# Minibinder variants against the ACT domain protein Cbei_1295

A glutamine at the end of a target strand marks this site, sharing hydrogen bonds with both the first strand of the starting binder and the loop after it. The target is the UPF0735 ACT domain-containing protein Cbei_1295 from Clostridium beijerinckii.

Target sequence: MMSGDYLVIDKRVLPDVYEKVLFAKKLLKDGKVKEITEAVKIAGISRSVYYKYRDFVFDFAETSEGRKVTYNIIFKNEKGLLSNISNYITEKGGDILTINQGIPLNGYANLSITIDLSTVDGDIKTLTEGLLNIRNVEKVEFIGME

Starting minibinder, 84 residues: GKIRIRNFNVSDDGDDVAKSFAKEGIEMAKKKGMKIEVEAEESEDNLSLTLTLTFKKDDDVRIYTFTLSDKEIGKKVLEFIKSQ

Predicted complex (target, then binder):
Amino acid sequence: MMSGDYLVIDKRVLPDVYEKVLFAKKLLKDGKVKEITEAVKIAGISRSVYYKYRDFVFDFAETSEGRKVTYNIIFKNEKGLLSNISNYITEKGGDILTINQGIPLNGYANLSITIDLSTVDGDIKTLTEGLLNIRNVEKVEFIGME
Amino acid sequence: GKIRIRNFNVSDDGDDVAKSFAKEGIEMAKKKGMKIEVEAEESEDNLSLTLTLTFKKDDDVRIYTFTLSDKEIGKKVLEFIKSQ
Repeated sequence: MMSGDYLVIDKRVLPDVYEKVLFAKKLLKDGKVKEITEAVKIAGISRSVYYKYRDFVFDFAETSEGRKVTYNIIFKNEKGLLSNISNYITEKGGDILTINQGIPLNGYANLSITIDLSTVDGDIKTLTEGLLNIRNVEKVEFIGME
Repeated sequence: GKIRIRNFNVSDDGDDVAKSFAKEGIEMAKKKGMKIEVEAEESEDNLSLTLTLTFKKDDDVRIYTFTLSDKEIGKKVLEFIKSQ
């Protein structure tokens, strides 16, 4: 029985295209190339293939410390919102490691949160959607996974 | 062991979050029999307060740092911590 929208599969049994898409994404993320055209050329795939899979294929973090993610969250500043965000993450089993709360500008504030997901039952997509559903949260941006 | 660090830099409305994490850390430390140390330091401009909670047992060291951008709110968080 699958509990979410994602599967964990050993890449040795997957078509090579998925790993090539991940490689192209990494080249762009690491700044080794500035444009998608260059990234896909190096990775040996077309732009069409890259866009087909870009938003569906992710590198699963393999470090001994488990999965750490950083979100950038933009929200309308309201008393208690930071508590609502932190409580939601904790209730899902996330271990909050770092909070950087920016000073509000024009009624909006920026929040950077780093979470250890080792004890989270569920996928990152579900966590992200839940964060976006919190009242006055305007944007949730996945910055990276370590 | 390793030293584990958590950093919380919060604005005026973050005192409830700071108290919640401090309480959680203190309760964890008591359950594990860890030594608890609390330090407070004002910024050079005297506008903010940084609270450092150190939990230590043998080579297990955990540090929670709370930087409150409003010193008076920081003092209230410190008083809450001391009441635990």

All structures and outcomes here are computed predictions, and none has been tested by experiment. Each design is compared with the reference, the best binder so far, which is initially the starting sequence. Replacements are always in the binder.

Design 1 is N7Y+N9G, in the first strand. The N7 backbone pairs with target L97 and I99, while N9 pairs with target I99 and Q101 and hydrogen bonds to target N100. Predicted affinity falls sharply. The binder has no reliable placement, so new contacts cannot be read. Glycine may destabilize the paired strand, but its effect cannot be separated from the tyrosine's.

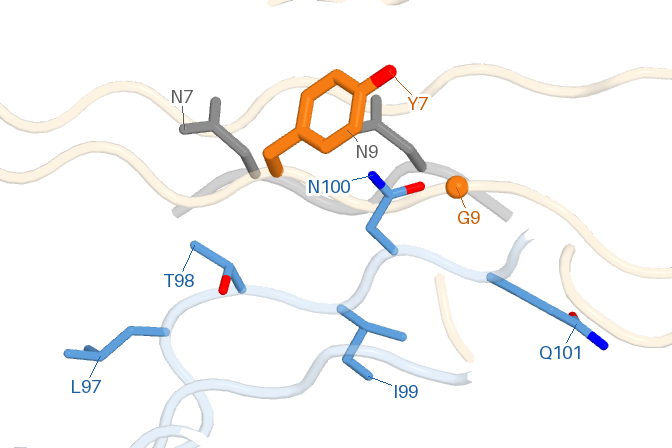
N7Y+N9G beside target L97 to Q101, with old side chains in gray, new ones in orange and target residues in blue. Each close-up shows one of several predicted models, with close polar atoms joined by dashes; only those that persist from model to model count as bonds in the text.

Design 2 makes the loop replacement S11Y. The serine rests against target Q101 and hydrogen bonds to it through backbone and side chain. The modelled interaction gets weaker. Tyrosine keeps the backbone bond and reaches target I103 and P104, but gives up the other Q101 contacts, and binder R6 leaves target L97. These losses may outweigh the new packing.

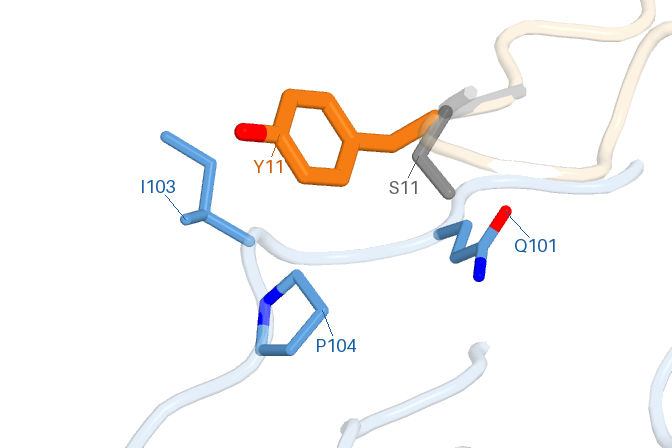
S11Y with target Q101, I103 and P104.

Design 3 combines V10F+D12E. V10, on the first strand, lies against target L82, and D12 in the loop has no lasting target contact. The pair is predicted to strengthen binding and becomes the reference. F10 touches target L82 and I99, while E12 hydrogen bonds to target N77 and Q101 and meets target P104. Binder S11 also gains contacts with target G102 and I103. Fuller hydrophobic packing and a longer polar reach could both contribute.

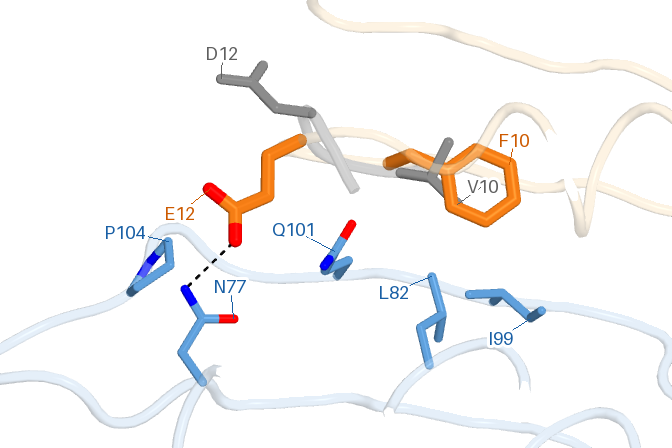
V10F+D12E with target N77, L82, I99, Q101 and P104.

Design 4 introduces F21L in the first helix, where the phenylalanine contacts target I96. Predicted affinity rises, and L21 is carried forward. Leucine only grazes target I96 and I99, but binder F8 now packs against target I96 and L97. The smaller side chain may let the binder's strand settle closer.

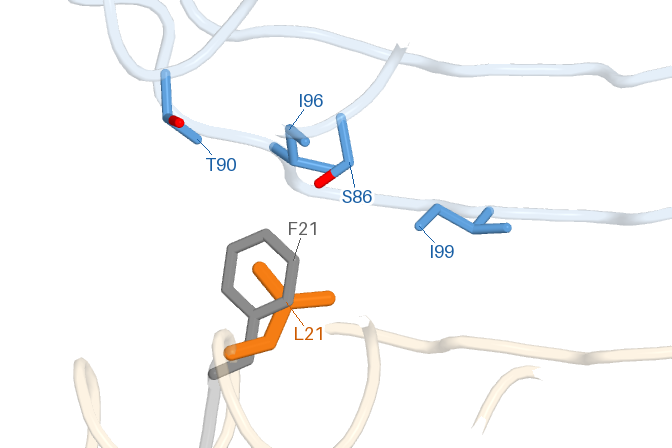
F21L near target S86, T90, I96 and I99.

Design 5 tries E24H, at a helix position that just brushes target T90. Predicted affinity is essentially unchanged, and the reference stands. Histidine makes no persistent target contact, which suggests this position contributes little.

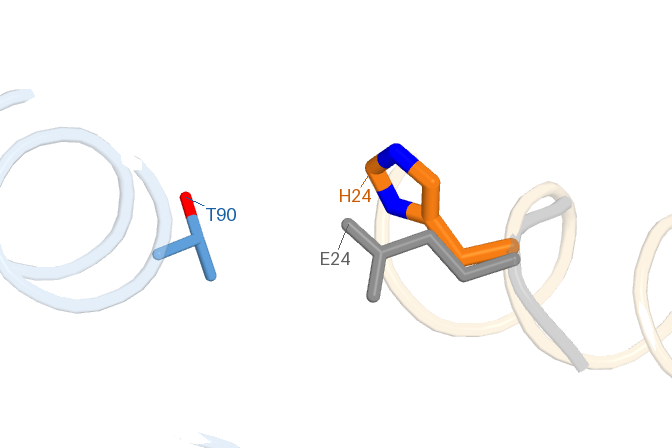
E24H beside target T90.

Design 6 applies F10V, removing the ring that lies on target L82 and I99. A large predicted loss follows, so F10 stays. Valine only skims target L82, I99 and Q101, and binder F8 and S11 lose some contacts too. With E12 retained, this isolates the value of phenylalanine, whose bulk probably seats the surrounding strand and loop.

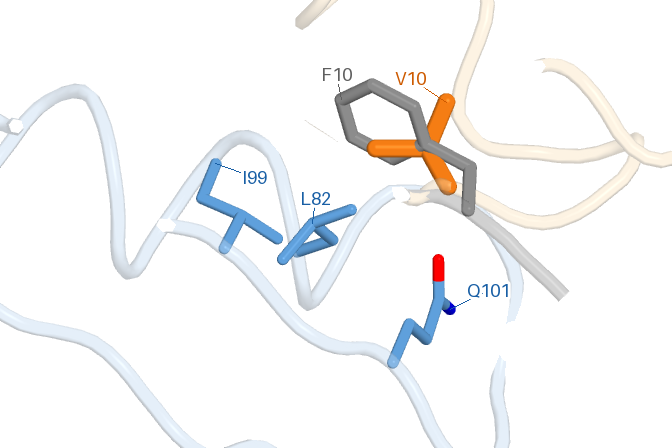
F10V with target L82, I99 and Q101.

Design 7 places V17Q in the first helix, where valine nestles against L82, S83 and S86 of the target's helix. The modelled interaction gets much weaker, and V17 remains. Glutamine still touches target L82 and S83 and adds a hydrogen bond to the latter, but loses target S86. That bond probably cannot repay the cost of burying a flexible, polar side chain.

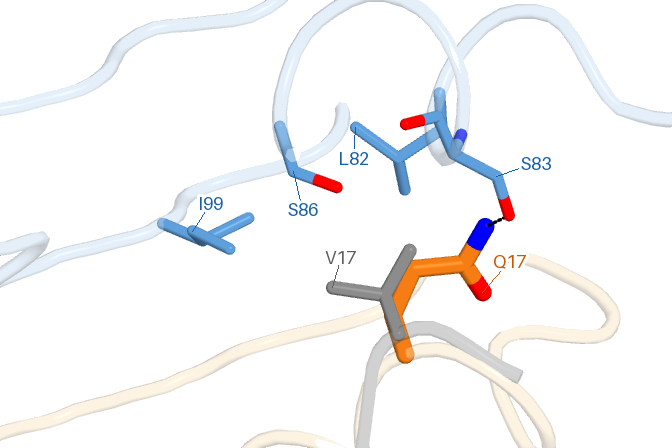
V17Q with target L82, S83, S86 and I99.

Design 8 returns to S11Y, now alongside F10, E12 and L21. Here the serine hydrogen bonds to target Q101 and G102 and touches target Q101 and I103. There is a slight predicted gain, enough to make this the reference. Tyrosine keeps its backbone bond and packs across target Q101, I103 and P104. Binder D13 gains contacts with target K79 and G80, while E12 leaves target P104. Unlike in design 2, the Q101 packing survives, which may explain why the same replacement fares differently.

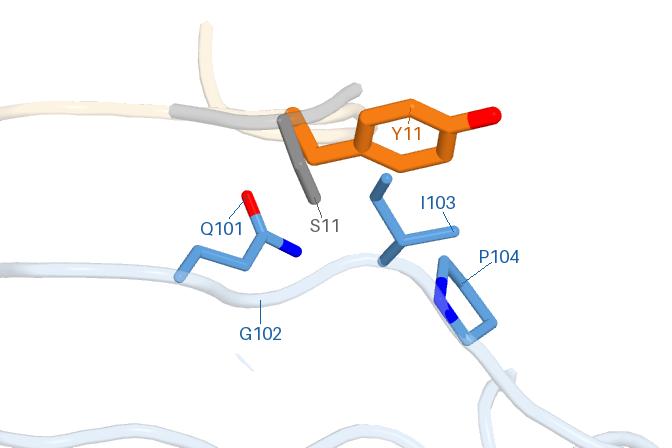
S11Y beside target Q101 to P104.

Design 9 carries N7T, at a residue whose backbone pairs with target L97 and I99. Predicted binding holds about level, and N7 is kept. Threonine makes the same backbone bonds, so the asparagine side chain appears dispensable.

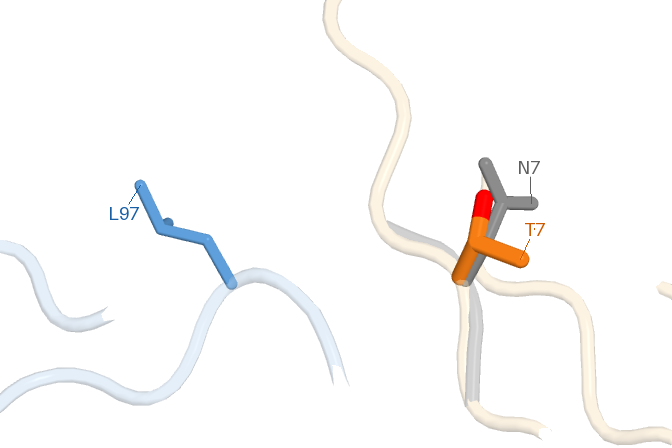
N7T beside target L97.

Design 10 is E12N. The glutamate hydrogen bonds to target N77 and, through its backbone, to target Q101. The modelled interaction hardly changes, leaving the reference as it is. Asparagine loses the N77 bond but adds one to Q101, plausibly an even exchange.

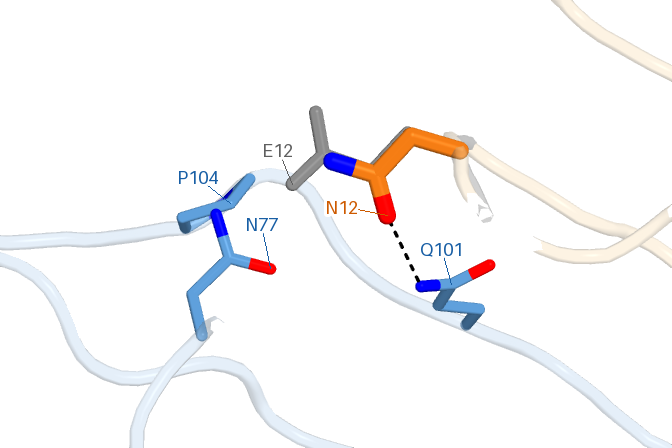
E12N with target N77, Q101 and P104.

Design 11 reverses a charge with E24K, where the glutamate lightly touches target T90. Neither a predicted gain nor a loss emerges, and E24 stays. Lysine makes only glancing contact with target T90, G94 and D95, apparently too little for its charge to matter.

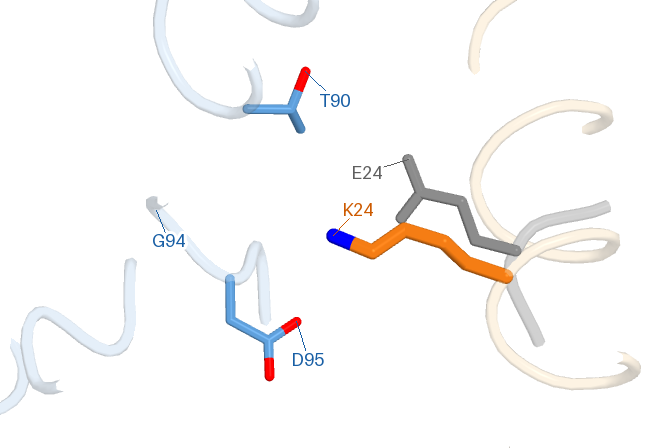
E24K near target T90, G94 and D95.

Design 12 joins D13E+V17M. D13 leans on target K79 and hydrogen bonds to the backbone of target G80, while V17 contacts target L82, S83 and S86. The pair is predicted to weaken binding greatly and is dropped. E13 scarcely reaches its former partners, and M17 shifts to target S86 and I99. Both side chains may be too long, though neither is tested alone.

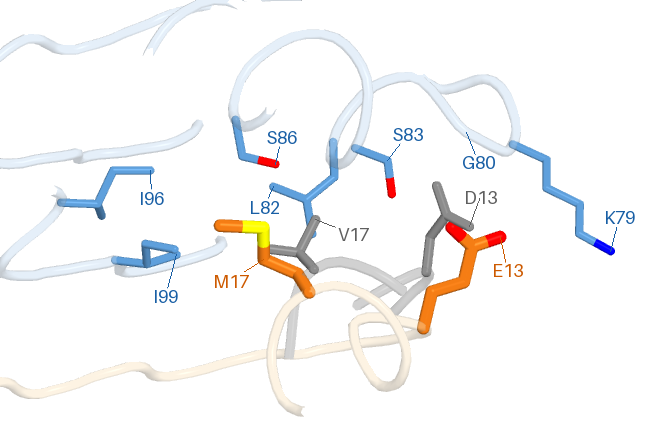
D13E+V17M with target K79, G80, L82, S83, S86 and I99.

Design 13 makes F8M in the first strand, where the ring lies along target I96 to I99. Predicted affinity falls, and F8 is retained. Methionine touches the same residues, though binder R6 loses its bond to the target I96 backbone. The contacts explain little here, but a rigid ring may cover this surface better than a flexible chain.

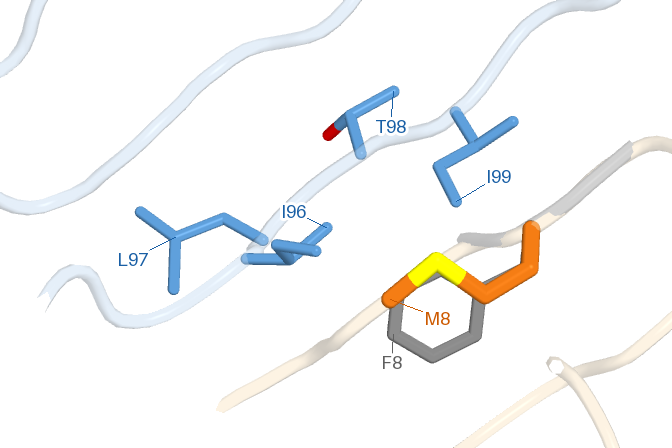
F8M beside target I96 to I99.

Design 14 pairs N7W+D13K. N7 makes backbone bonds with target L97 and I99, and D13 contacts target K79 and G80. The predicted loss is large, and the reference is unchanged. Tryptophan preserves the strand pairing, while K13 puts a positive charge near target K79. Repulsion is a likely cause, although a cost from the bulky tryptophan cannot be excluded.

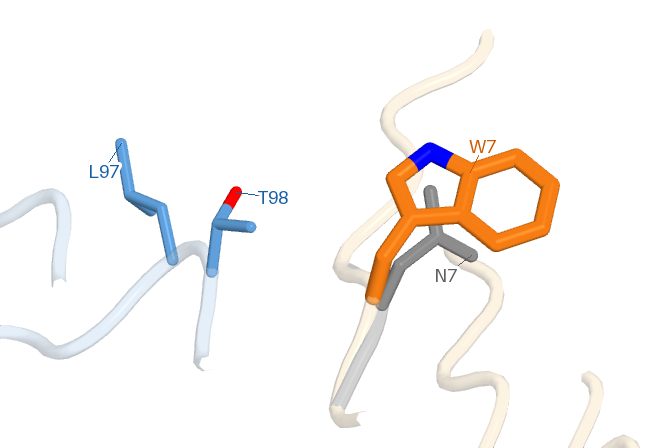
N7W beside target L97 and T98.

The best overall is design 8, which carries V10F+S11Y+D12E+F21L. Its predicted affinity is far above that of the start, and its interface is modelled with confidence.

Final sequence: GKIRIRNFNFYEDGDDVAKSLAKEGIEMAKKKGMKIEVEAEESEDNLSLTLTLTFKKDDDVRIYTFTLSDKEIGKKVLEFIKSQ

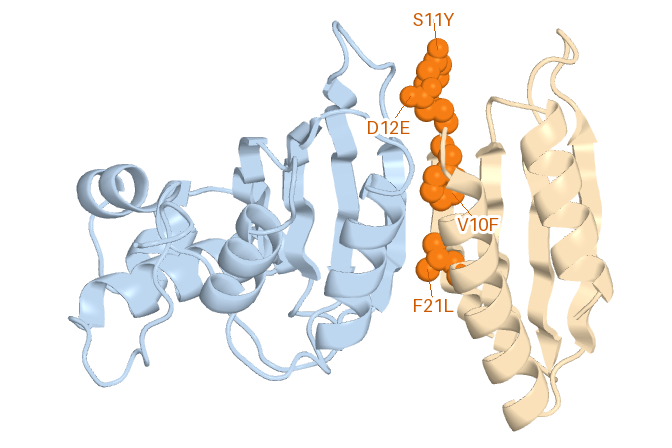
The whole final complex, with the target in pale blue, the binder in pale orange and side chains that differ from the start as orange spheres.

The predictions favor a binder strand that pairs with target L97 to Q101 through positions 7 and 9, with binder R6 forming a salt bridge to target D95. Phenylalanine is preferred at 8, along the target's strand, and especially at 10, against target L82 and I99. On the binder's helix, compact hydrophobic residues do best: valine at 17 and leucine at 21.

In the binder's loop, tyrosine at 11 helps slightly, but only in the later background. Position 12 accepts glutamate or asparagine, and aspartate at 13 suits target K79 and G80. Position 7 tolerates threonine, and 24 is indifferent to the replacements tried. The predictions argue against valine at 10, glutamine at 17 and methionine at 8. On the less certain evidence of paired replacements, they also discourage glycine at 9, large aromatics at 7, methionine at 17, and a longer or positive side chain at 13.